Researcher: The target is the protein with UniProt accession Q0ATU2: MLDKKARIRTSREYRNVFEKGKRLSGRFLIIYYVENALDNNRFGFITNKKIGMAVIRNRIKRQLRAIVREYQGQVKNKHDIVLVARAGIGKSSFEGMEKDYIAIMKKAGLFARNANKID

The starting binder is an antibody Fv: VH: QVQLVQSGAEVKKPGASVKVSCKASGYTFTSYDINWVRQATGQGLEWMGWMNPYSGNTGYAQKFQGRVTMTRNTSISTAYMELSSLRSEDTAVYYCARDLSYYQTSYFDYWGQGTTVTVSS VL: QSVLTQPPSVSAAPGQKVTISCSGSSSNIGDNYVSWYQQLPGTAPKLLIYDNDKRPSGIPDRFSGSKSGTSATLGITGLQTGDEADYYCGTWDSSLSAEYVFGGGTKLTVL

Here is the predicted structure of the unmutated complex.
């Protein structure tokens, strides 16, 4: 459940993640992440015009939000995390995006133990 | 308090176009999508598309692709829906609705009062 | 017909409970949050339930929602004559180029 407080909303907040955060690339996604001073995580999503038409970009954002929601309880707290869709993501499946997200988040050390196991 | 106030009723002939306006107040206009939904008399709700007031980007239902255009003027916090090549089947009440664009949670929390469009010869 | 299937009508006496079902598929109800809208006669729809089971401010707790698999349910307890309306479920559908879809609507009659 990504409520309003779990969203990165302002240009300043996004800039902070890009300027001060770490960056990891996957097949379809890039993540930027940095510790925050909150008691919760915040997520941001970027799909640019190079991904495709607005319908496609909106679908990809909704799919990425679904993936993040599914695993948000396994994400270590106090991080701002921005997901950037790579140009080839429009040809990926939901399962492909999900696997890429899991792999990146594990590599970043942002998942708790047993992240491969969903209750 | 959030309000969406729509333009008045329209009577059109087949083949004409109609442009309905939706003026937003009580919130930051560019932070929420505007959706358009219509309802023919005695019928259910039919989603037509969304428009992002920040970017101007749109997504249209396939049924209306090629006939509908959704736009905005951010300086007056107003969204527009234009439907062309009108037919009698387009007779309906047209609503604008605010989309709280959370993650998978697109839902319409505030609605305009509706605009009746009648298409008759 | 509608991508989301609702019974065309339901009825119950004042004070009773009623449920309204909404059946879909994995690409809509299965993958996405469900909302419910109330449309009183002659008025615009009003958001009643969002995110499957949450109520906006001002909606009494006798309205409830739930989701299981590809089905959603609206529950109304303590029925009042003012609840007589059309009720619509709605959700995003990934199989239709990311289109929003409504159920066909259910007319609630309070006898």
């Amino acid at each position: 459940m990504l409520d309003k407080k779990a969203r990165i909303r302002t240009s300043r907040e996004y800039r902070n993640v890009f300027e001060k955060g770490k960056r990891l690339s996957g097949r379809f996604l890039i993540i930027y992440y940095v510790e925050n001073a909150l008691d919760n995580n915040r997520f941001g999503f970027i799909t640019n015009k190079k991904i495709g038409m607005a319908v496609i970009r909106n679908r990809i954002k909704r799919q990425l939000r679904a993936i993040v929601r599914e695993y948000q309880g396994q994400v270590k707290n106090k991080h701002d995390i921005v997901l950037v869709a790579r140009a080839g993501i429009g040809k990926s499946s939901f399962e492909g995006m999900e696997k890429d997200y899991i792999a990146i988040m594990k590599k970043a050390g942002l998942f708790a133990r047993n992240a491969n196991k969903i209750d | 308090q959030v309000q969406l106030v729509q333009s008045g009723a329209e009577v059109k002939k087949p083949g004409a176009s109609v442009k309905v306006s939706c003026k937003a107040s009580g919130y930051t206009f560019t932070s929420y999508d505007i959706n358009w939904v219509r309802q023919a008399t005695g019928q259910g709700l039919e989603w037509m598309g969304w428009m992002n007031p920040y970017s101007g980007n749109t997504g249209y239902a396939q049924k209306f692709q090629g006939r509908v255009t959704m736009t905005r003027n951010t300086s007056i916090s107003t969204a527009y829906m234009e439907l062309s090549s009108l037919r009698s089947e387009d007779t309906a009440v047209y609503y604008c609705a605010r989309d709280l664009s959370y993650y998978q949670t697109s839902y319409f929390d505030y609605w305009g009062q509706g605009t009746t469009v009648t298409v008759s010869s | 017909q509608s991508v989301l299937t609702q019974p065309p009508s339901v009825s119950a006496a004042p004070g009773q409970k009623v449920t309204i079902s909404c059946s879909g598929s994995s690409s809509n109800i299965g993958d996405n949050y469900v909302s419910w809208y109330q449309q009183l006669p002659g008025t615009a729809p009003k958001l009643l339930i969002y995110d499957n089971d949450k109520r906006p401010s001002g909606i009494p707790d006798r309205f409830s929602g739930s989701k299981s698999g590809t089905s959603a349910t609206l529950g109304i307890t303590g029925l009042q004559t003012g609840d007589e309306a059309d009720y619509y479920c709605g959700t995003w559908d990934s199989s239709l180029s990311a289109e929003y879809v409504f159920g066909g609507g259910t007319k609630l009659t309070v006898l």

Its heavy chain (HC) and light chain (LC) are each numbered sequentially. What does the site look like?

Modeller: It spans helices, strands and loops rich in positive charge, including target R15, R23, K49, K50, R86 and K91, with hydrophobic residues such as F18, I30, I46 and V84 among them. All structures and outcomes here are computed, not measured, and reflect how a model rates each variant's predicted interface. The starting Fv has no reliable pose.

Researcher: What do HC Q104E and S106A do?

Modeller: The candidate fares as poorly as the start in silico. It adds a negative charge and removes a hydroxyl in CDR-H3, but still cannot be placed with confidence.

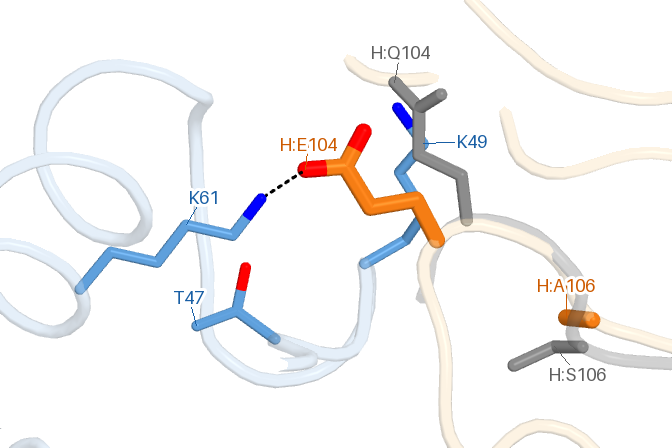
HC Q104E and S106A near target T47, K49 and K61, with the old binder laid onto the new pose, old side chains gray, new ones orange and target residues blue. Dashes in these pictures mark polar contacts in a single prediction; the text counts only contacts that most of the models share.

Researcher: And HC S101E with Q104E?

Modeller: Binding is no more likely, by the model. Acidic side chains might suit a basic surface, yet these produce no dependable pose.

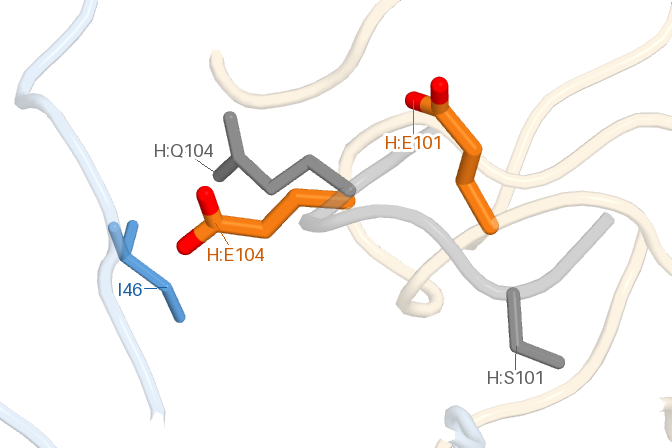
HC S101E and Q104E near target I46, with the old binder overlaid on the new pose.

Researcher: What about HC D99E alone?

Modeller: It does equally badly in silico. The mutation lengthens the side chain while keeping its charge, and the placement remains uncertain.

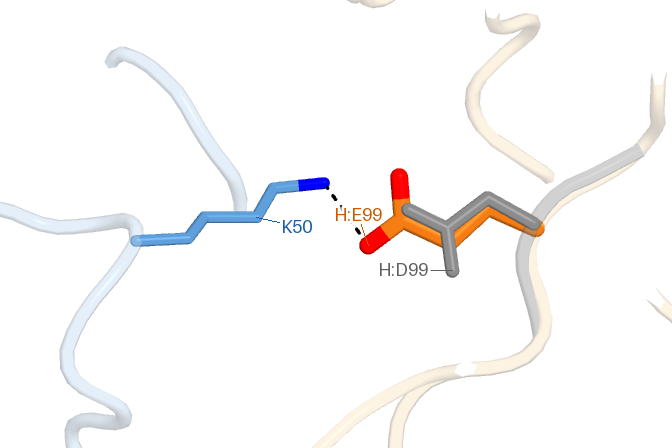
HC D99E near target K50, with the old binder overlaid on the new pose.

Researcher: How does HC S101A with Q104E fare?

Modeller: The model finds it just as unlikely to bind. Trimming a hydroxyl while adding the acid settles no pose, so the start remains the incumbent, our best design so far.

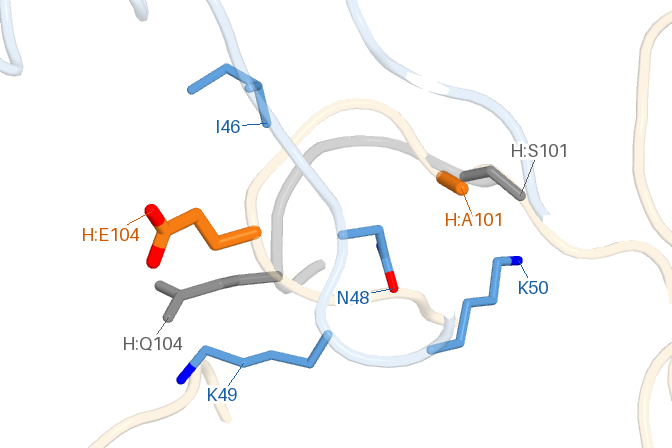
HC S101A and Q104E near target I46, N48, K49 and K50, with the old binder overlaid on the new pose.

Researcher: What happens with HC S31G, N57E and Q104E?

Modeller: This candidate outperforms the start by a wide margin in silico and becomes the incumbent. A credible pose appears, in which the backbone of HC G31, in CDR-H1, hydrogen-bonds to target R23 and S25. HC E57, in CDR-H2, rests against target G88 and K91 and forms a salt bridge with that lysine. HC E104 only grazes target I46 and N48. Since Q104E rescues none of the earlier candidates, I suspect the other mutations matter more, though neither is isolated.

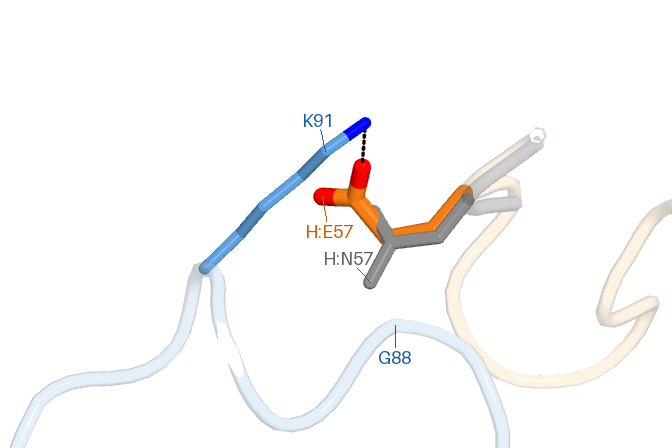
HC N57E near target G88 and K91, with the old binder overlaid on the new pose.

Researcher: From there, what about HC G31S, E57N and Y103W?

Modeller: Binding becomes far less likely, by the model. In the incumbent, HC Y103 hydrogen-bonds to target S11 and nestles against S11, Y14, R15, F18 and I46. The candidate has no trustworthy pose. Tryptophan is bulkier and lacks the hydroxyl, but the two reversions could account for the loss themselves.

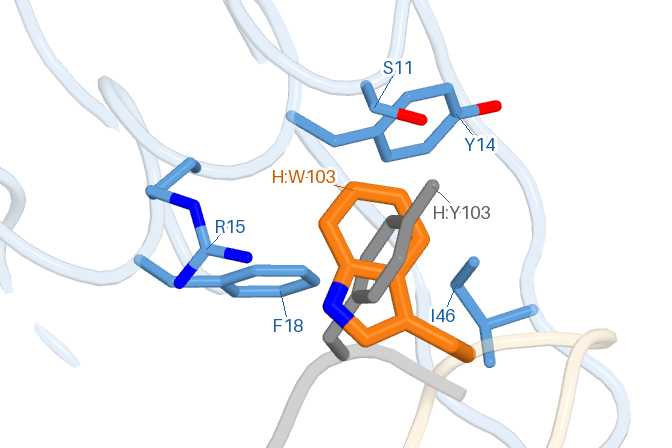
HC Y103W with target S11, Y14, R15, F18 and I46.

Researcher: And HC Y32W, L100M and S106H?

Modeller: They underperform heavily in silico. Beforehand, HC Y32 leans on target R23, HC L100 brushes target R23 and Y32, and HC S106 hydrogen-bonds to target K50. Afterward, the Fv cannot be reliably placed. The larger rings may crowd the interface, but no single mutation can be blamed.

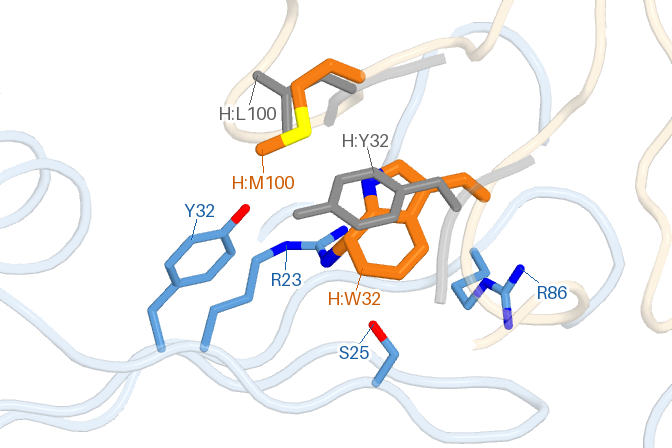
HC Y32W and L100M with target R23, S25, Y32 and R86.

Researcher: What do HC G31S and E57D give?

Modeller: A design much less likely to bind, by the model. HC S31 keeps glycine's backbone hydrogen bonds to target R23 and S25. HC D57 still meets target G88, but loses the packing and salt bridge with K91. Aspartate may be too short to reach, although a cost from serine cannot be excluded.

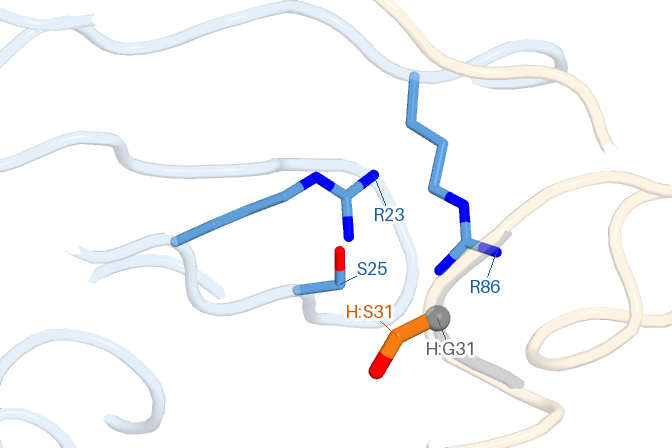
HC G31S with target R23, S25 and R86.

Researcher: How about HC E57Y, L100Y and Y110V?

Modeller: The candidate slightly outperforms the incumbent in silico, and all three mutations carry forward. HC Y57 gives up the salt bridge but still lies against target G88 and K91, suggesting that a ring can serve there without a charge. HC Y100 only skims target Y32, and HC position 110 has no lasting contact before or after.

Elsewhere, HC Y102 gains packing against target R15 and E19, and the HC T105 backbone hydrogen-bonds to target N48. HC Y103 loses its bond to target S11 and its contact with F18. The small gain may be the balance of these trades.

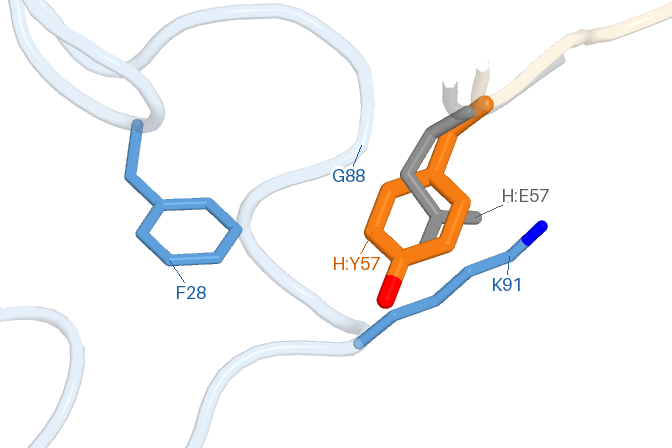
HC E57Y with target F28, G88 and K91.

Researcher: What follows from HC Y57E with LC D53N?

Modeller: It underperforms sharply in silico. The pose becomes uncertain, so nothing dependable replaces the packing of HC Y57 against target G88 and K91. LC D53, in CDR-L2, has no stable target contact to lose. Removing its charge could matter near a basic target, but the contacts do not establish that.

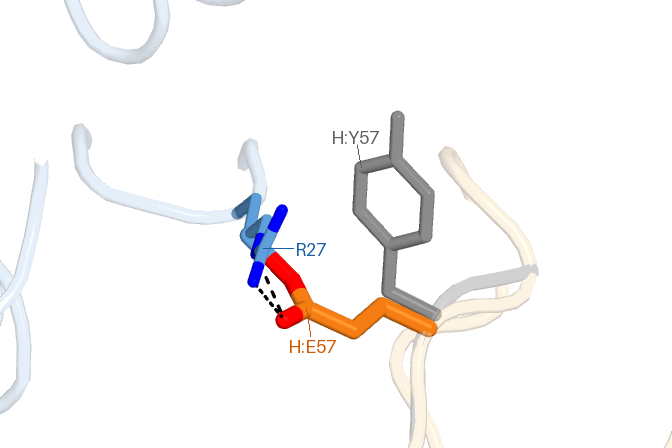
HC Y57E near target R27, with the old binder overlaid on the new pose.

Researcher: And HC Y57E with V110Y?

Modeller: By the model, this is also far less likely to bind. HC E57 touches target G88 and regains the K91 salt bridge, but lacks tyrosine's packing on that lysine. HC position 110 still makes no steady contact. HC Y103 recovers target F18, while HC Y102 loses target R15 and HC T105 loses its bond to target N48. The salt bridge seems insufficient here. Yet the previous incumbent also has HC E57 and Y110, so their value probably depends on the surrounding sequence.

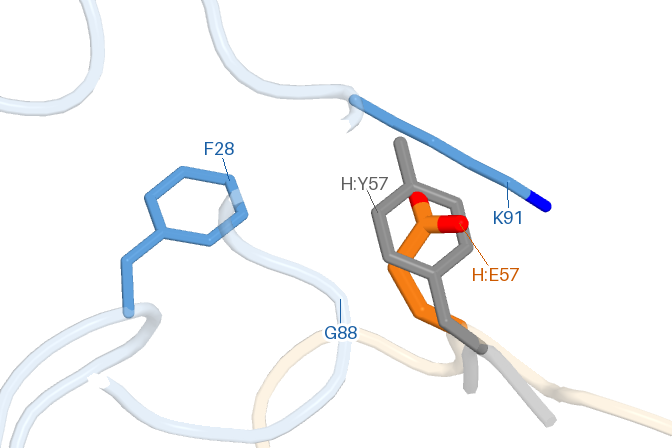
HC Y57E with target F28, G88 and K91.

Researcher: What does LC K54R do alone?

Modeller: It performs about level with the incumbent in silico and is not kept. Either CDR-L2 side chain puts a positive charge near target R15, though arginine adds a salt bridge to target E19. HC W50 gains contact with target G88, and HC T58 a backbone hydrogen bond to target K91. However, HC S55 loses its packing on target R27, and HC T105 its bond to target N48. These changes may cancel out.

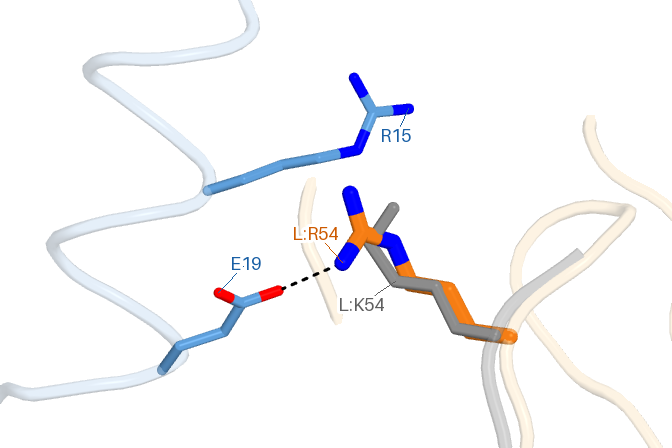
LC K54R with target R15 and E19.

Researcher: What about HC S101D with LC N32T?

Modeller: This pair is more likely to bind, by the model, and gives the new incumbent. HC D101 keeps serine's backbone hydrogen bond to target Y32. It adds packing against target I30 and V84, a hydrogen bond to N48 and a salt bridge with K50. HC W50 also gains contact with target G88. LC position 32, in CDR-L1, hardly touches target K49 either way. A short acid fitting beside the lysine is the likelier explanation, though the mutations are not separated.

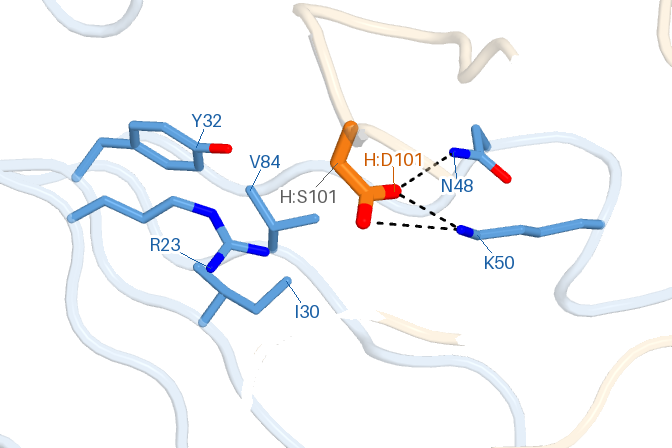
HC S101D with target R23, I30, Y32, N48, K50 and V84.

Researcher: And HC Y100L?

Modeller: Binding is about as likely as before, by the model, so the incumbent stays. Tyrosine grazes target Y32, and leucine grazes target R23 and Y32. HC D101 gains a salt bridge to target R23 and HC S106 a hydrogen bond to target K50, while HC D101 and T105 lose their bonds to target N48. The ring appears dispensable here.

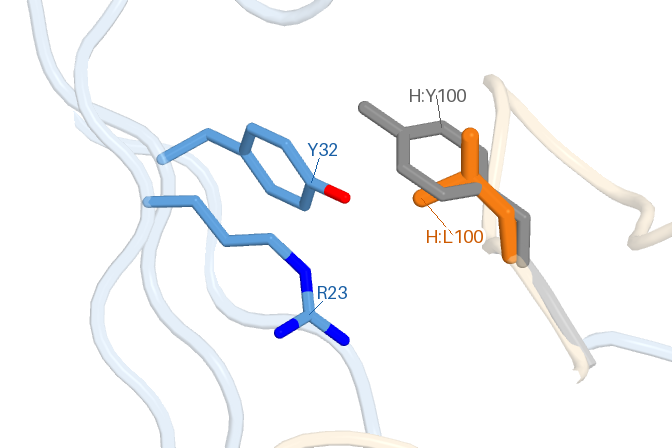
HC Y100L with target R23 and Y32.

Researcher: Which design is best overall?

Modeller: The one carrying HC S31G, N57Y, L100Y, S101D, Q104E and Y110V with LC N32T. It far outperforms the start in silico, with a confidently predicted interface: VH: QVQLVQSGAEVKKPGASVKVSCKASGYTFTGYDINWVRQATGQGLEWMGWMNPYSGYTGYAQKFQGRVTMTRNTSISTAYMELSSLRSEDTAVYYCARDYDYYETSYFDVWGQGTTVTVSS VL: QSVLTQPPSVSAAPGQKVTISCSGSSSNIGDTYVSWYQQLPGTAPKLLIYDNDKRPSGIPDRFSGSKSGTSATLGITGLQTGDEADYYCGTWDSSLSAEYVFGGGTKLTVL

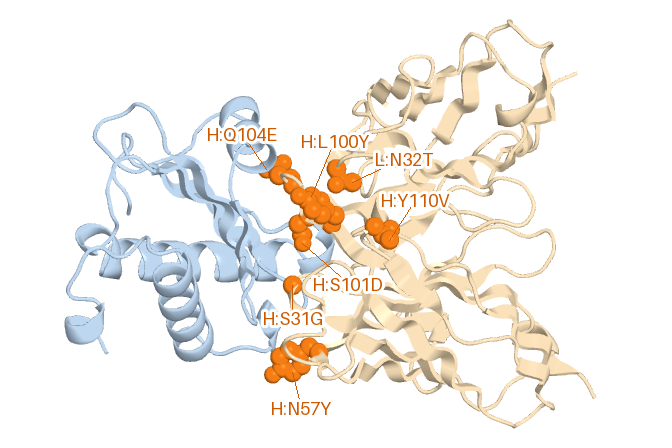
The whole final complex, with the target pale blue, the binder pale orange and side chains that differ from the start as orange spheres.

Researcher: What does this target want from a binder?

Modeller: The predictions favor acids facing its basic residues: HC D99 and D101 at target K50, HC D33 at target R86, LC D31 at target K49 and LC D51 at target R15. Aromatics supply much of the packing. HC Y102 and Y103 cover the helix around target R15, HC W50 and Y54 meet target loops, and LC W92 lies against target K50. Most of these are never varied alone, so their roles are inferred from the pose.

At HC 57, the predictions favor a side chain long enough to pack along target K91, with tyrosine in the best design. HC 31 bonds through its backbone, and every improved design has glycine there. HC 100 accepts leucine or tyrosine in the final setting. The predictions argue against relying on extra CDR-H3 acids alone and, more tentatively because those mutations come in groups, against short side chains at HC 57 or added bulk at HC 32, 103 and 106.